Substitutions in a minibinder against chemotaxis protein CheW

The target is chemotaxis protein CheW from Cyanobacteriota.

Target sequence: MKSALIKSKVNGSKQLHQEAANSLKVVMFEMGDVKLALPIYNVAKVLRKTAIYGSGLHGVGIAHLGDREVTVVDLHQRLFQASSIKDPAKNSYLMVVKNRQDELFGIPVAVVPTLMEIALSYVRVLPDSYRNADIFGFATHVAVIPAMETSTTIFLLDVDQLLANSK

Starting binder sequence: SDEEIKEFMISQGATDSTADRRIALYKSFIAEHGPLTQENMDEQWDRFEEVVEEDGGFEEDDSNFFYIFYQLAIN

Computed backbone of the complex, before any changes:
């Protein structure tokens, strides 16, 4: 007697982008006085109390997530030329992010990242002059969010630029 | 809402039963230990990790679920 195999329908393709979206959901975090964000679909996890191994040399380290090793990119070192990997006050949280190839890497941050929604009307493309391997070489866009007294500027990072610039 | 949270968890790879269990555990947690605030977040995170470990063992997803619930509480 043969068992009937019912192949489950894989509704595995996400619906294609609909043109009606007016906002972007992001994970926002701070480093120094700079506000940065990544689209939520690039952030796989936010973890606490994650040990980071390595010397901190060249702005990289290793974290263990279960039985996997994940490269940690010291974004603080890239922005300020000062390592955060050995400073517990600067690495209280680890954002685990995923690029378009599903490769995971970690970004240590000092303060718990915040979910927020940014209206696309506030988003601007950064000029190419910012991409000359300076502190803004990782961002492709900026959000300028109005407030009562002043506006808030948030640099929108491109996860693929973060890995590409890990020299 | 519970349904929106569940759909998000499933989109991140949780099973249907895992998502239901995490939501129920969180609701039981805040009923016993009070709401999450920015001031008590670290203390409550420690406490939540102990509760999850006693209930069925801590999985790497539990930290991410706590983070999501905390973000919903402060928004």
């Amino acid at each position: 007697m043969k068992s009937a195999l019912i192949k489950s329908k894989v509704n595995g393709s996400k619906q294609l982008h609909q043109e009606a979206a007016n906002s972007l959901k992001v994970v926002m975090f701070e480093m120094g006085d700079v506000k940065l964000a990544l689209p939520i679909y690039n952030v796989a996890k936010v973890l606490r109390k994650t040990a980071i191994y390595g010397s901190g040399l060249h702005g990289v380290g290793i974290a263990h997530l279960g039985d996997r090793e994940v490269t940690v990119v010291d974004l603080h070192q890239r922005l300020f030329q000062a390592s955060s990997i050995k400073d517990p006050a600067k690495n209280s949280y680890l954002m685990v992010v995923k690029n378009r190839q599903d490769e995971l890497f970690g970004i240590p941050v000092a303060v718990v990242p915040t979910l927020m929604e940014i209206a696309l009307s506030y988003v601007r493309v950064l000029p190419d002059s910012y991409r000359n391997a300076d502190i803004f070489g990782f961002a492709t866009h900026v959000a300028v969010i109005p407030a009562m007294e002043t506006s808030t500027t948030i640099f929108l990072l491109d996860v693929d630029q973060l890995l590409a610039n890990s020299k | 809402s519970d349904e929106e949270i569940k759909e998000f968890m499933i989109s991140q790879g949780a099973t249907d039963s895992t998502a239901d269990r995490r939501i129920a555990l969180y609701k039981s947690f805040i009923a016993e230990h009070g709401p999450l605030t920015q001031e008590n977040m670290d203390e409550q995170w420690d406490r939540f990790e102990e509760v999850v470990e006693e209930d069925g063992g801590f999985e790497e997803d539990d930290s991410n679920f706590f983070y999501i619930f905390y973000q919903l509480a402060i928004n």

All structures are computed models, and the binding outcomes drawn from them are predictions rather than measurements.

1. Binder Glu49 to Asn and Glu60 to Lys replace acids that form salt bridges with target Arg48 and Lys45, respectively. The mutant is a predicted regression from the starting design. It has no reliable pose, but removing negative charge beside two basic residues is a plausible cause.

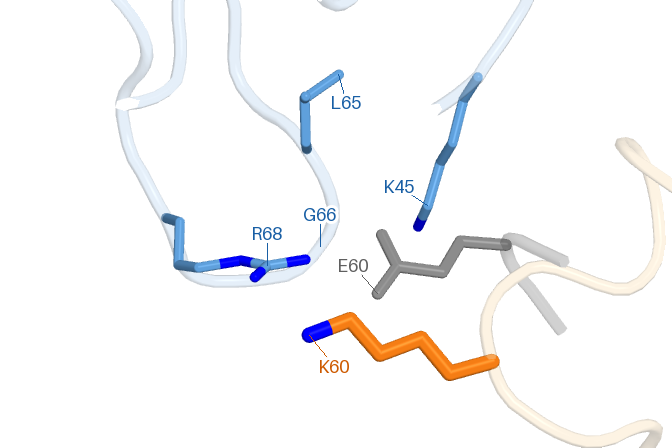
Glu60 to Lys, overlaid on the earlier pose, with the old side chain gray, the new one orange, and target Lys45, Leu65, Gly66 and Arg68 blue. Here and below, any dashes link polar atoms that lie close in one sampled model; only those that persist from model to model count as bonds in the text.

2. Binder Met41 to Phe alters a side chain resting against target Tyr93 and Val112. Interaction is predicted to be disfavored. The binder's placement is uncertain, though a rigid ring may fit less readily than flexible methionine.

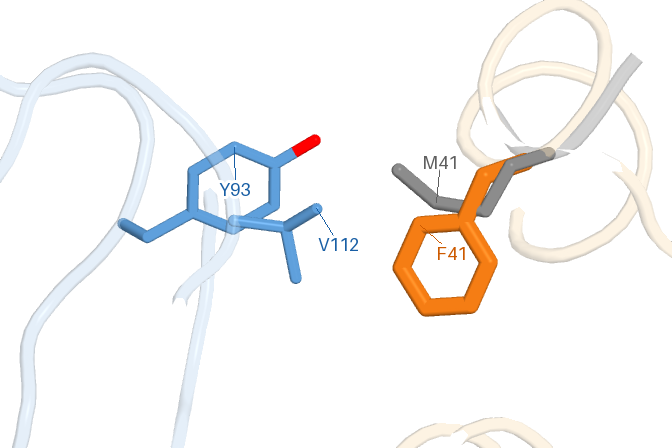
Met41 to Phe beside target Tyr93 and Val112.

3. Binder Tyr67 to Leu and Tyr70 to Leu replace two rings touching target Val112. The first also contacts target Val46, Pro113 and Leu115 and hydrogen-bonds to the Pro113 backbone. The predicted hold is looser. No dependable pose emerges, perhaps because leucine supplies neither a broad ring nor a side-chain hydrogen bond.

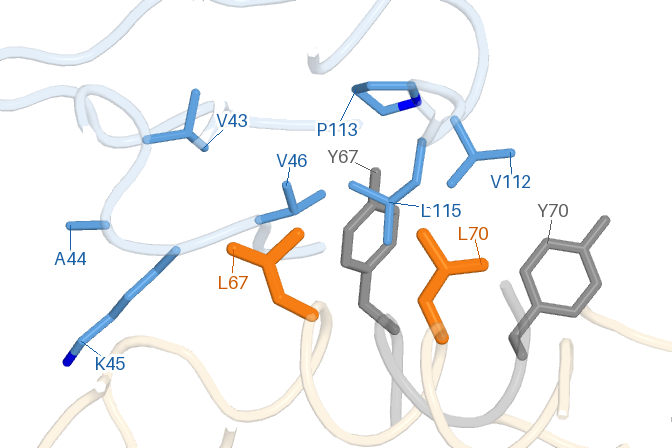
Tyr67 to Leu and Tyr70 to Leu on the earlier pose, near target Val46, Val112 and Pro113.

4. Binder Asp42 to Phe and Tyr67 to Asn replace that same Tyr67 ring and an aspartate that pairs with target Arg48 and hydrogen-bonds to target Tyr93. The prediction is a step back from the starting design. The new contacts are unresolved, and either lost charge pairing or lost packing could be responsible.

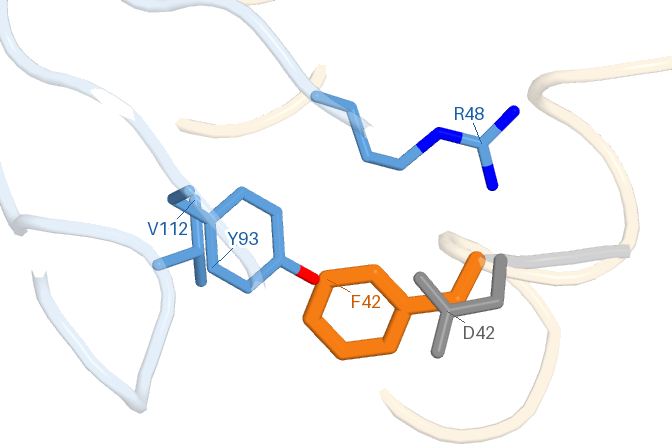
Asp42 to Phe on the earlier pose, near target Arg48 and Tyr93.

5. Binder Gln71 to Tyr replaces an amide that hydrogen-bonds to the target backbone at Pro113 and Leu115 and lies against Thr114 and Leu115. Binding is expected to be disfavored. The mutant cannot be placed reliably, and tyrosine probably cannot reproduce both bonds.

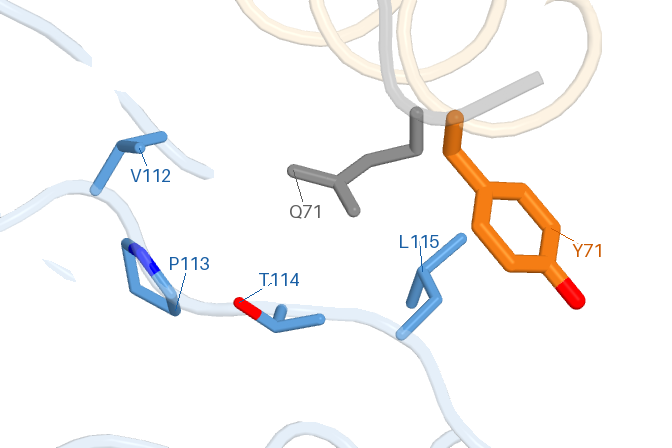
Gln71 to Tyr on the earlier pose, near target Pro113, Thr114 and Leu115.

6. Binder Asp42 to Thr and Glu49 to Trp replace two salt-bridge partners of target Arg48. The modeled hold is much looser. No clear pose results, but the loss suggests that this arginine prefers acidic neighbors.

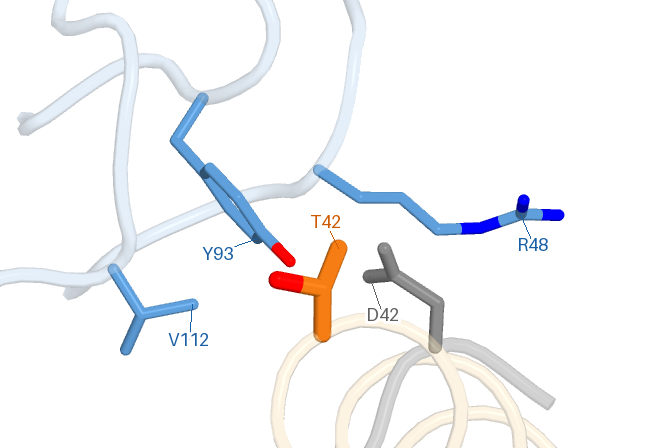
Asp42 to Thr beside target Arg48 and Tyr93.

7. Binder Gln12 to Asn and Tyr67 to Trp alter a residue with no steady target contact and the ring beside target Val46 and Pro113. The mutant is a predicted improvement and becomes the best design so far. Trp67 keeps the backbone bond to target Pro113 and trades target Val112 for Val27, while Asn12 grazes target Ala44. Binder Glu60 gains contacts with target Leu65 and Gly66, and binder Asn75 bonds to the target Leu115 backbone. The larger indole may cover the nonpolar surface better, although this mutant does not separate the two substitutions.

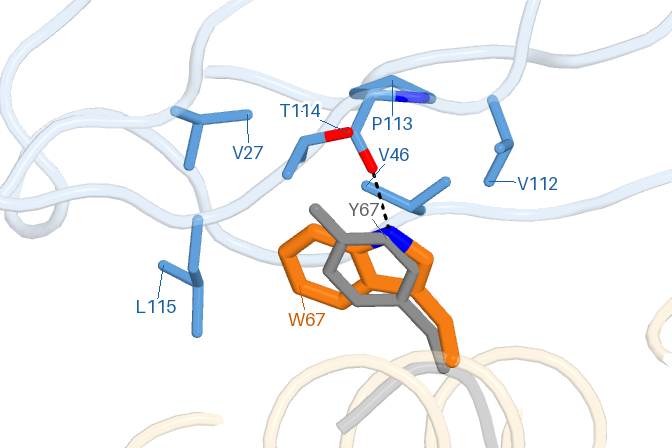
Tyr67 to Trp beside target Val27, Val46, Pro113 and Leu115.

8. Binder Asn64 to Asp alters a residue that touches target Lys45 and hydrogen-bonds to the target Val46 backbone. Interaction is predicted to be favored, and the substitution is kept. Asp64 lies against target Lys45 and Leu47 and forms a salt bridge with the lysine, a likely source of the gain. Binder Glu4, Phe8 and Ser11 also gain contacts with target Lys25, Ile40 and Lys98, respectively, while the losses include binder Glu60's bridge to target Lys45.

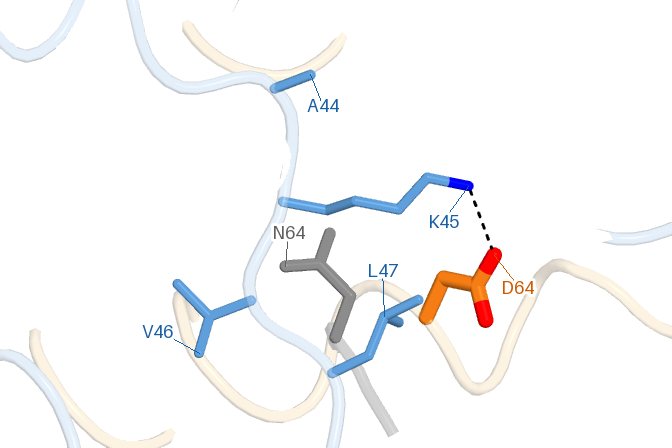
Asn64 to Asp beside target Lys45, Val46 and Leu47.

9. Binder Met41 to Phe is made in the updated design, where methionine touches target Val112. The computed hold is looser. Phenylalanine retains that contact, while binder Trp67 loses target Ile40. The rigid ring may disturb packing elsewhere, but its own contacts do not explain the result.

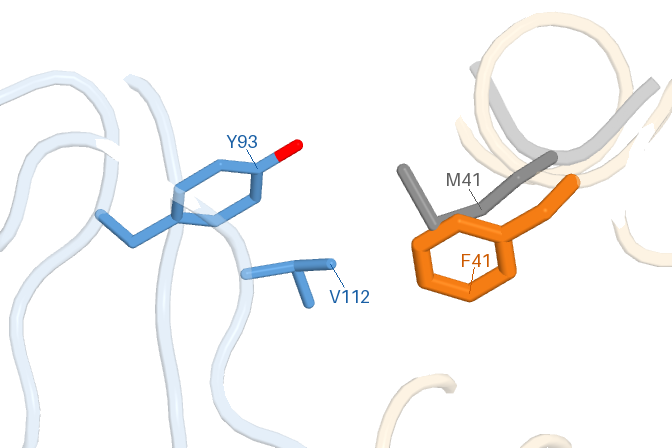
Met41 to Phe beside target Tyr93 and Val112.

10. Binder Trp67 to Tyr restores the original residue where the indole contacts target Val27, Ile40, Val46 and Pro113. A large regression from the best design so far is predicted. Tyrosine keeps the backbone bond to target Pro113 and touches Val112, but reaches neither Val27 nor Ile40. Tryptophan's advantage therefore probably lies in its wider nonpolar reach.

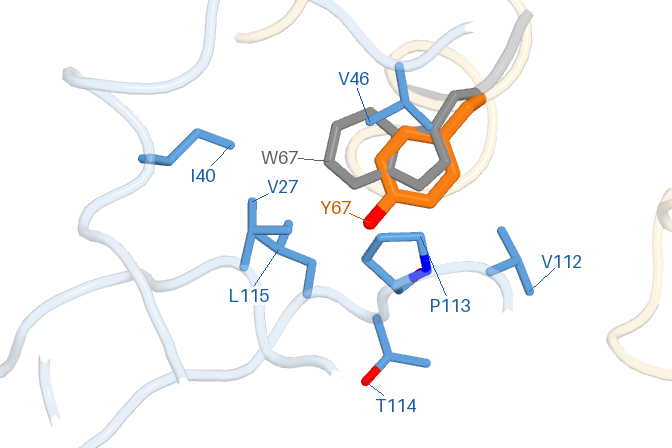
Trp67 to Tyr beside target Val27, Ile40, Val46 and Pro113.

11. Binder Phe8 to Val replaces a ring lying on target Ile40 and Ala44. Interaction is predicted to be strongly disfavored. Valine makes no steady target contact, and binder Trp67 loses target Ile40 and Pro113. This suggests that the phenylalanine both covers nonpolar surface and helps seat the tryptophan.

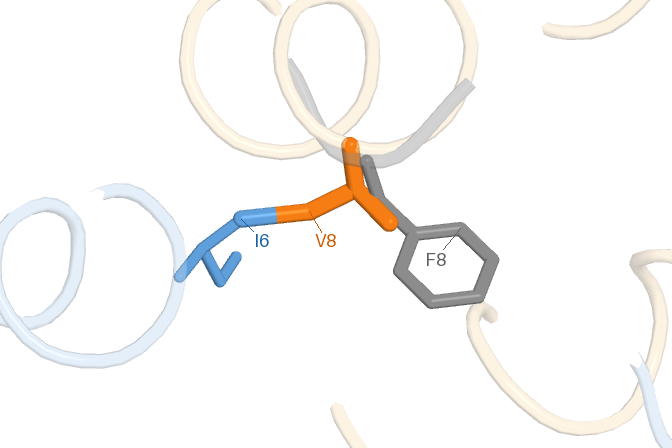
Phe8 to Val, with the earlier binder overlaid on the new pose, near target Ile6.

12. Binder Asn12 to Gln and Trp67 to Leu replace an amide that now touches target Ala44 and hydrogen-bonds to target Lys98, and the indole beside target Val27 and Ile40. The expected hold is far looser. No trustworthy pose is found. Loss of the indole is a likely cause, though the longer amide may contribute.

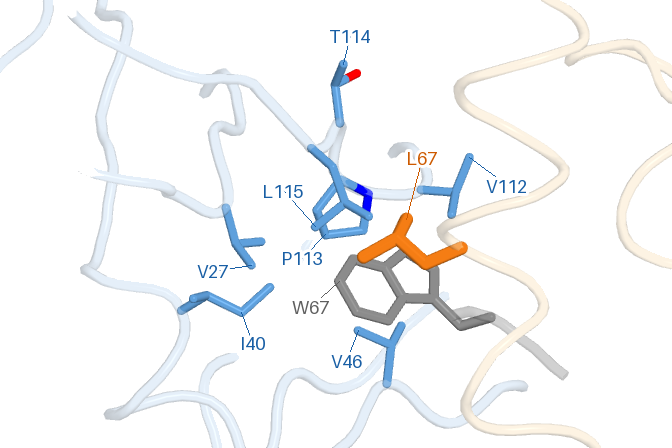
Trp67 to Leu beside target Val27, Ile40, Val46 and Pro113.

13. Binder Gln71 to Arg replaces the amide bonded to the target backbone at Pro113 and Leu115. The mutant is predicted to fall far behind the best design so far. Its contacts are uncertain, but arginine is longer and its side chain cannot accept a hydrogen bond, which probably prevents the same pairing.

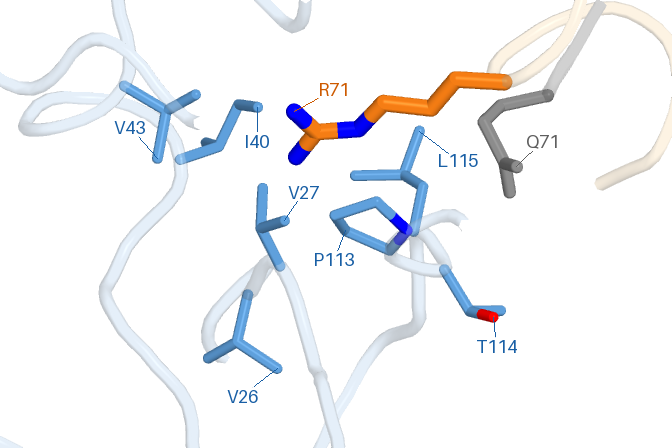
Gln71 to Arg on the earlier pose, near target Val27, Ile40, Pro113 and Leu115.

14. Binder Gln71 to Tyr replaces the same backbone-bonded amide, this time alongside binder Asn12, Asp64 and Trp67. Binding is computed to be heavily disfavored. Tyrosine touches target Leu115 but makes neither backbone bond, and binder Ser11, Asn12 and Trp67 each lose a contact. Binder Asp42 regains bonds to target Arg48 and Tyr93, apparently without making up for these losses.

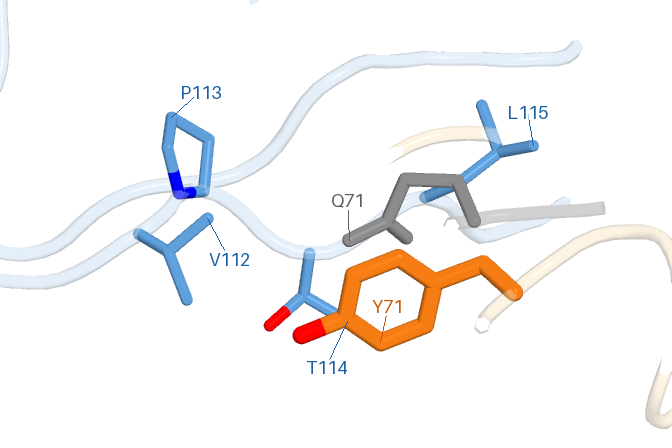
Gln71 to Tyr beside target Pro113, Thr114 and Leu115.

15. Binder Phe65 to Tyr adds a hydroxyl to a ring with no steady target contact. The predicted hold is tighter, and the substitution is carried forward. Tyrosine only brushes target Ala44, so the contacts leave the gain unexplained.

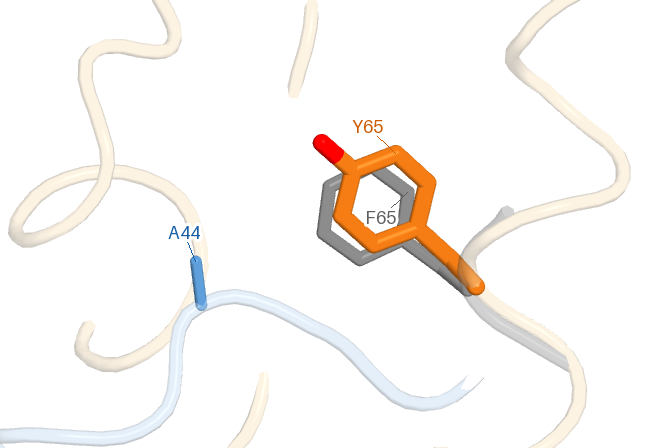
Phe65 to Tyr beside target Ala44.

16. Binder Asn12 to Trp replaces the amide that touches target Ala44 and bonds to target Lys98. The prediction is a regression from the best design so far. Tryptophan spreads across target Asn42, Val43, Ala44 and Lys98, but the lysine loses its hydrogen bonds to binder positions 12 and 11, and binder Leu72 leaves target Leu115. The added surface seems to be worth less than the contacts it displaces.

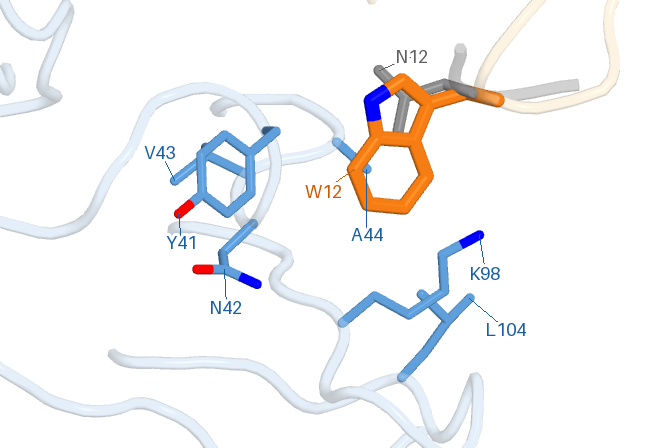
Asn12 to Trp beside target Asn42, Val43, Ala44 and Lys98.

17. Binder Trp67 to Leu, now made alone, replaces the indole contacting target Val27, Ile40, Val46 and Pro113. Interaction is expected to be strongly disfavored. The model settles on no reliable pose. Nonpolar character alone appears insufficient, since leucine lacks both the indole's reach and its hydrogen-bond donor.

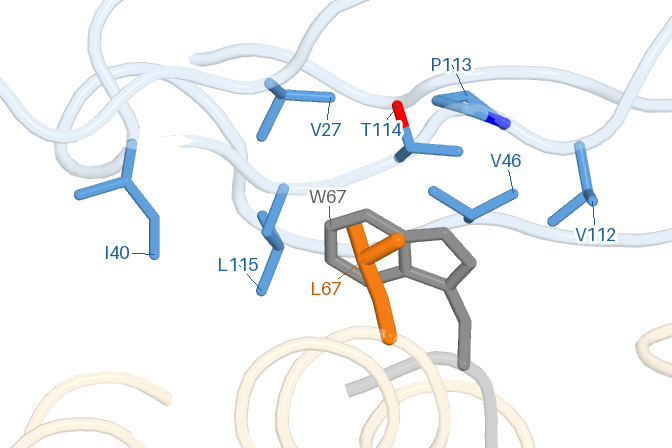
Trp67 to Leu beside target Val27, Ile40, Val46 and Pro113.

18. Binder Phe8 to Ala and Tyr65 to Glu replace one ring resting on target Ile40, Val43 and Ala44 and another skimming Ala44. The modeled hold is much looser. Neither new residue makes steady contact, and the binder shifts, losing contacts with target Lys25, Ala44 and Lys98. Shortening position 8 could account for this, as in mutant 11, but the new charge may also matter.

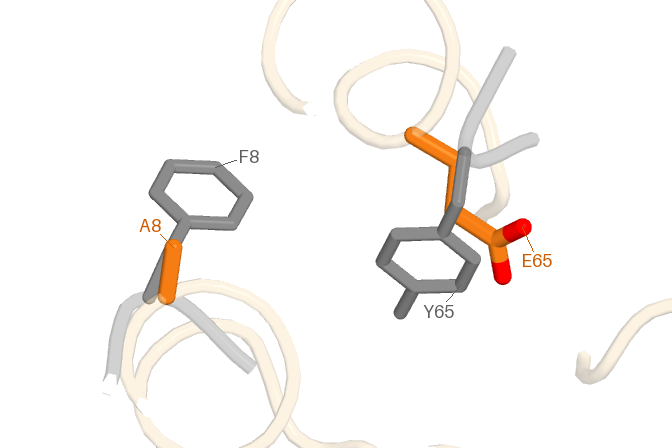
Phe8 to Ala and Tyr65 to Glu, with the earlier binder overlaid on the new pose.

The best design overall is mutant 15, which carries Gln12 to Asn, Asn64 to Asp, Phe65 to Tyr and Tyr67 to Trp. It is predicted to bind far better than the starting design, and its interface is modeled with confidence.

Final binder sequence: SDEEIKEFMISNGATDSTADRRIALYKSFIAEHGPLTQENMDEQWDRFEEVVEEDGGFEEDDSDYFWIFYQLAIN

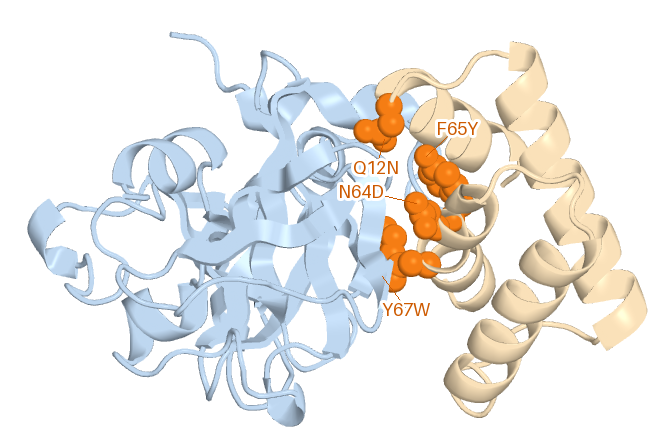
The final complex, with the target pale blue, the binder pale orange, and side chains that differ from the start as orange spheres.

The predictions favor a binder that covers the target's nonpolar surface with aromatic rings: tryptophan at position 67 against target Val27, Ile40, Val46 and Pro113, and phenylalanine at 8 against target Ile40, Val43 and Ala44. They also favor glutamine at 71, whose amide can both donate and accept hydrogen bonds, and which joins binder Trp67 and Asn75 in bonding to the target backbone at Pro113 and Leu115.

Around this core, the favored design sets acids against basic residues, with binder Asp64 at target Lys45, binder Asp46 and Glu49 at target Arg48, and binder Glu4 at target Lys25. Binder Trp45 rests on target Arg48 and Tyr93, although it is never varied, and neither are binder positions 4, 46 and 75. Asparagine at 12, methionine at 41 and, for unclear reasons, tyrosine at 65 complete the preferred set. The predictions argue against smaller side chains at 8 or 67, tyrosine or arginine at 71, bulky rings at 12 or 41 and, on the evidence of double mutants only, removal of the acids facing target Arg48.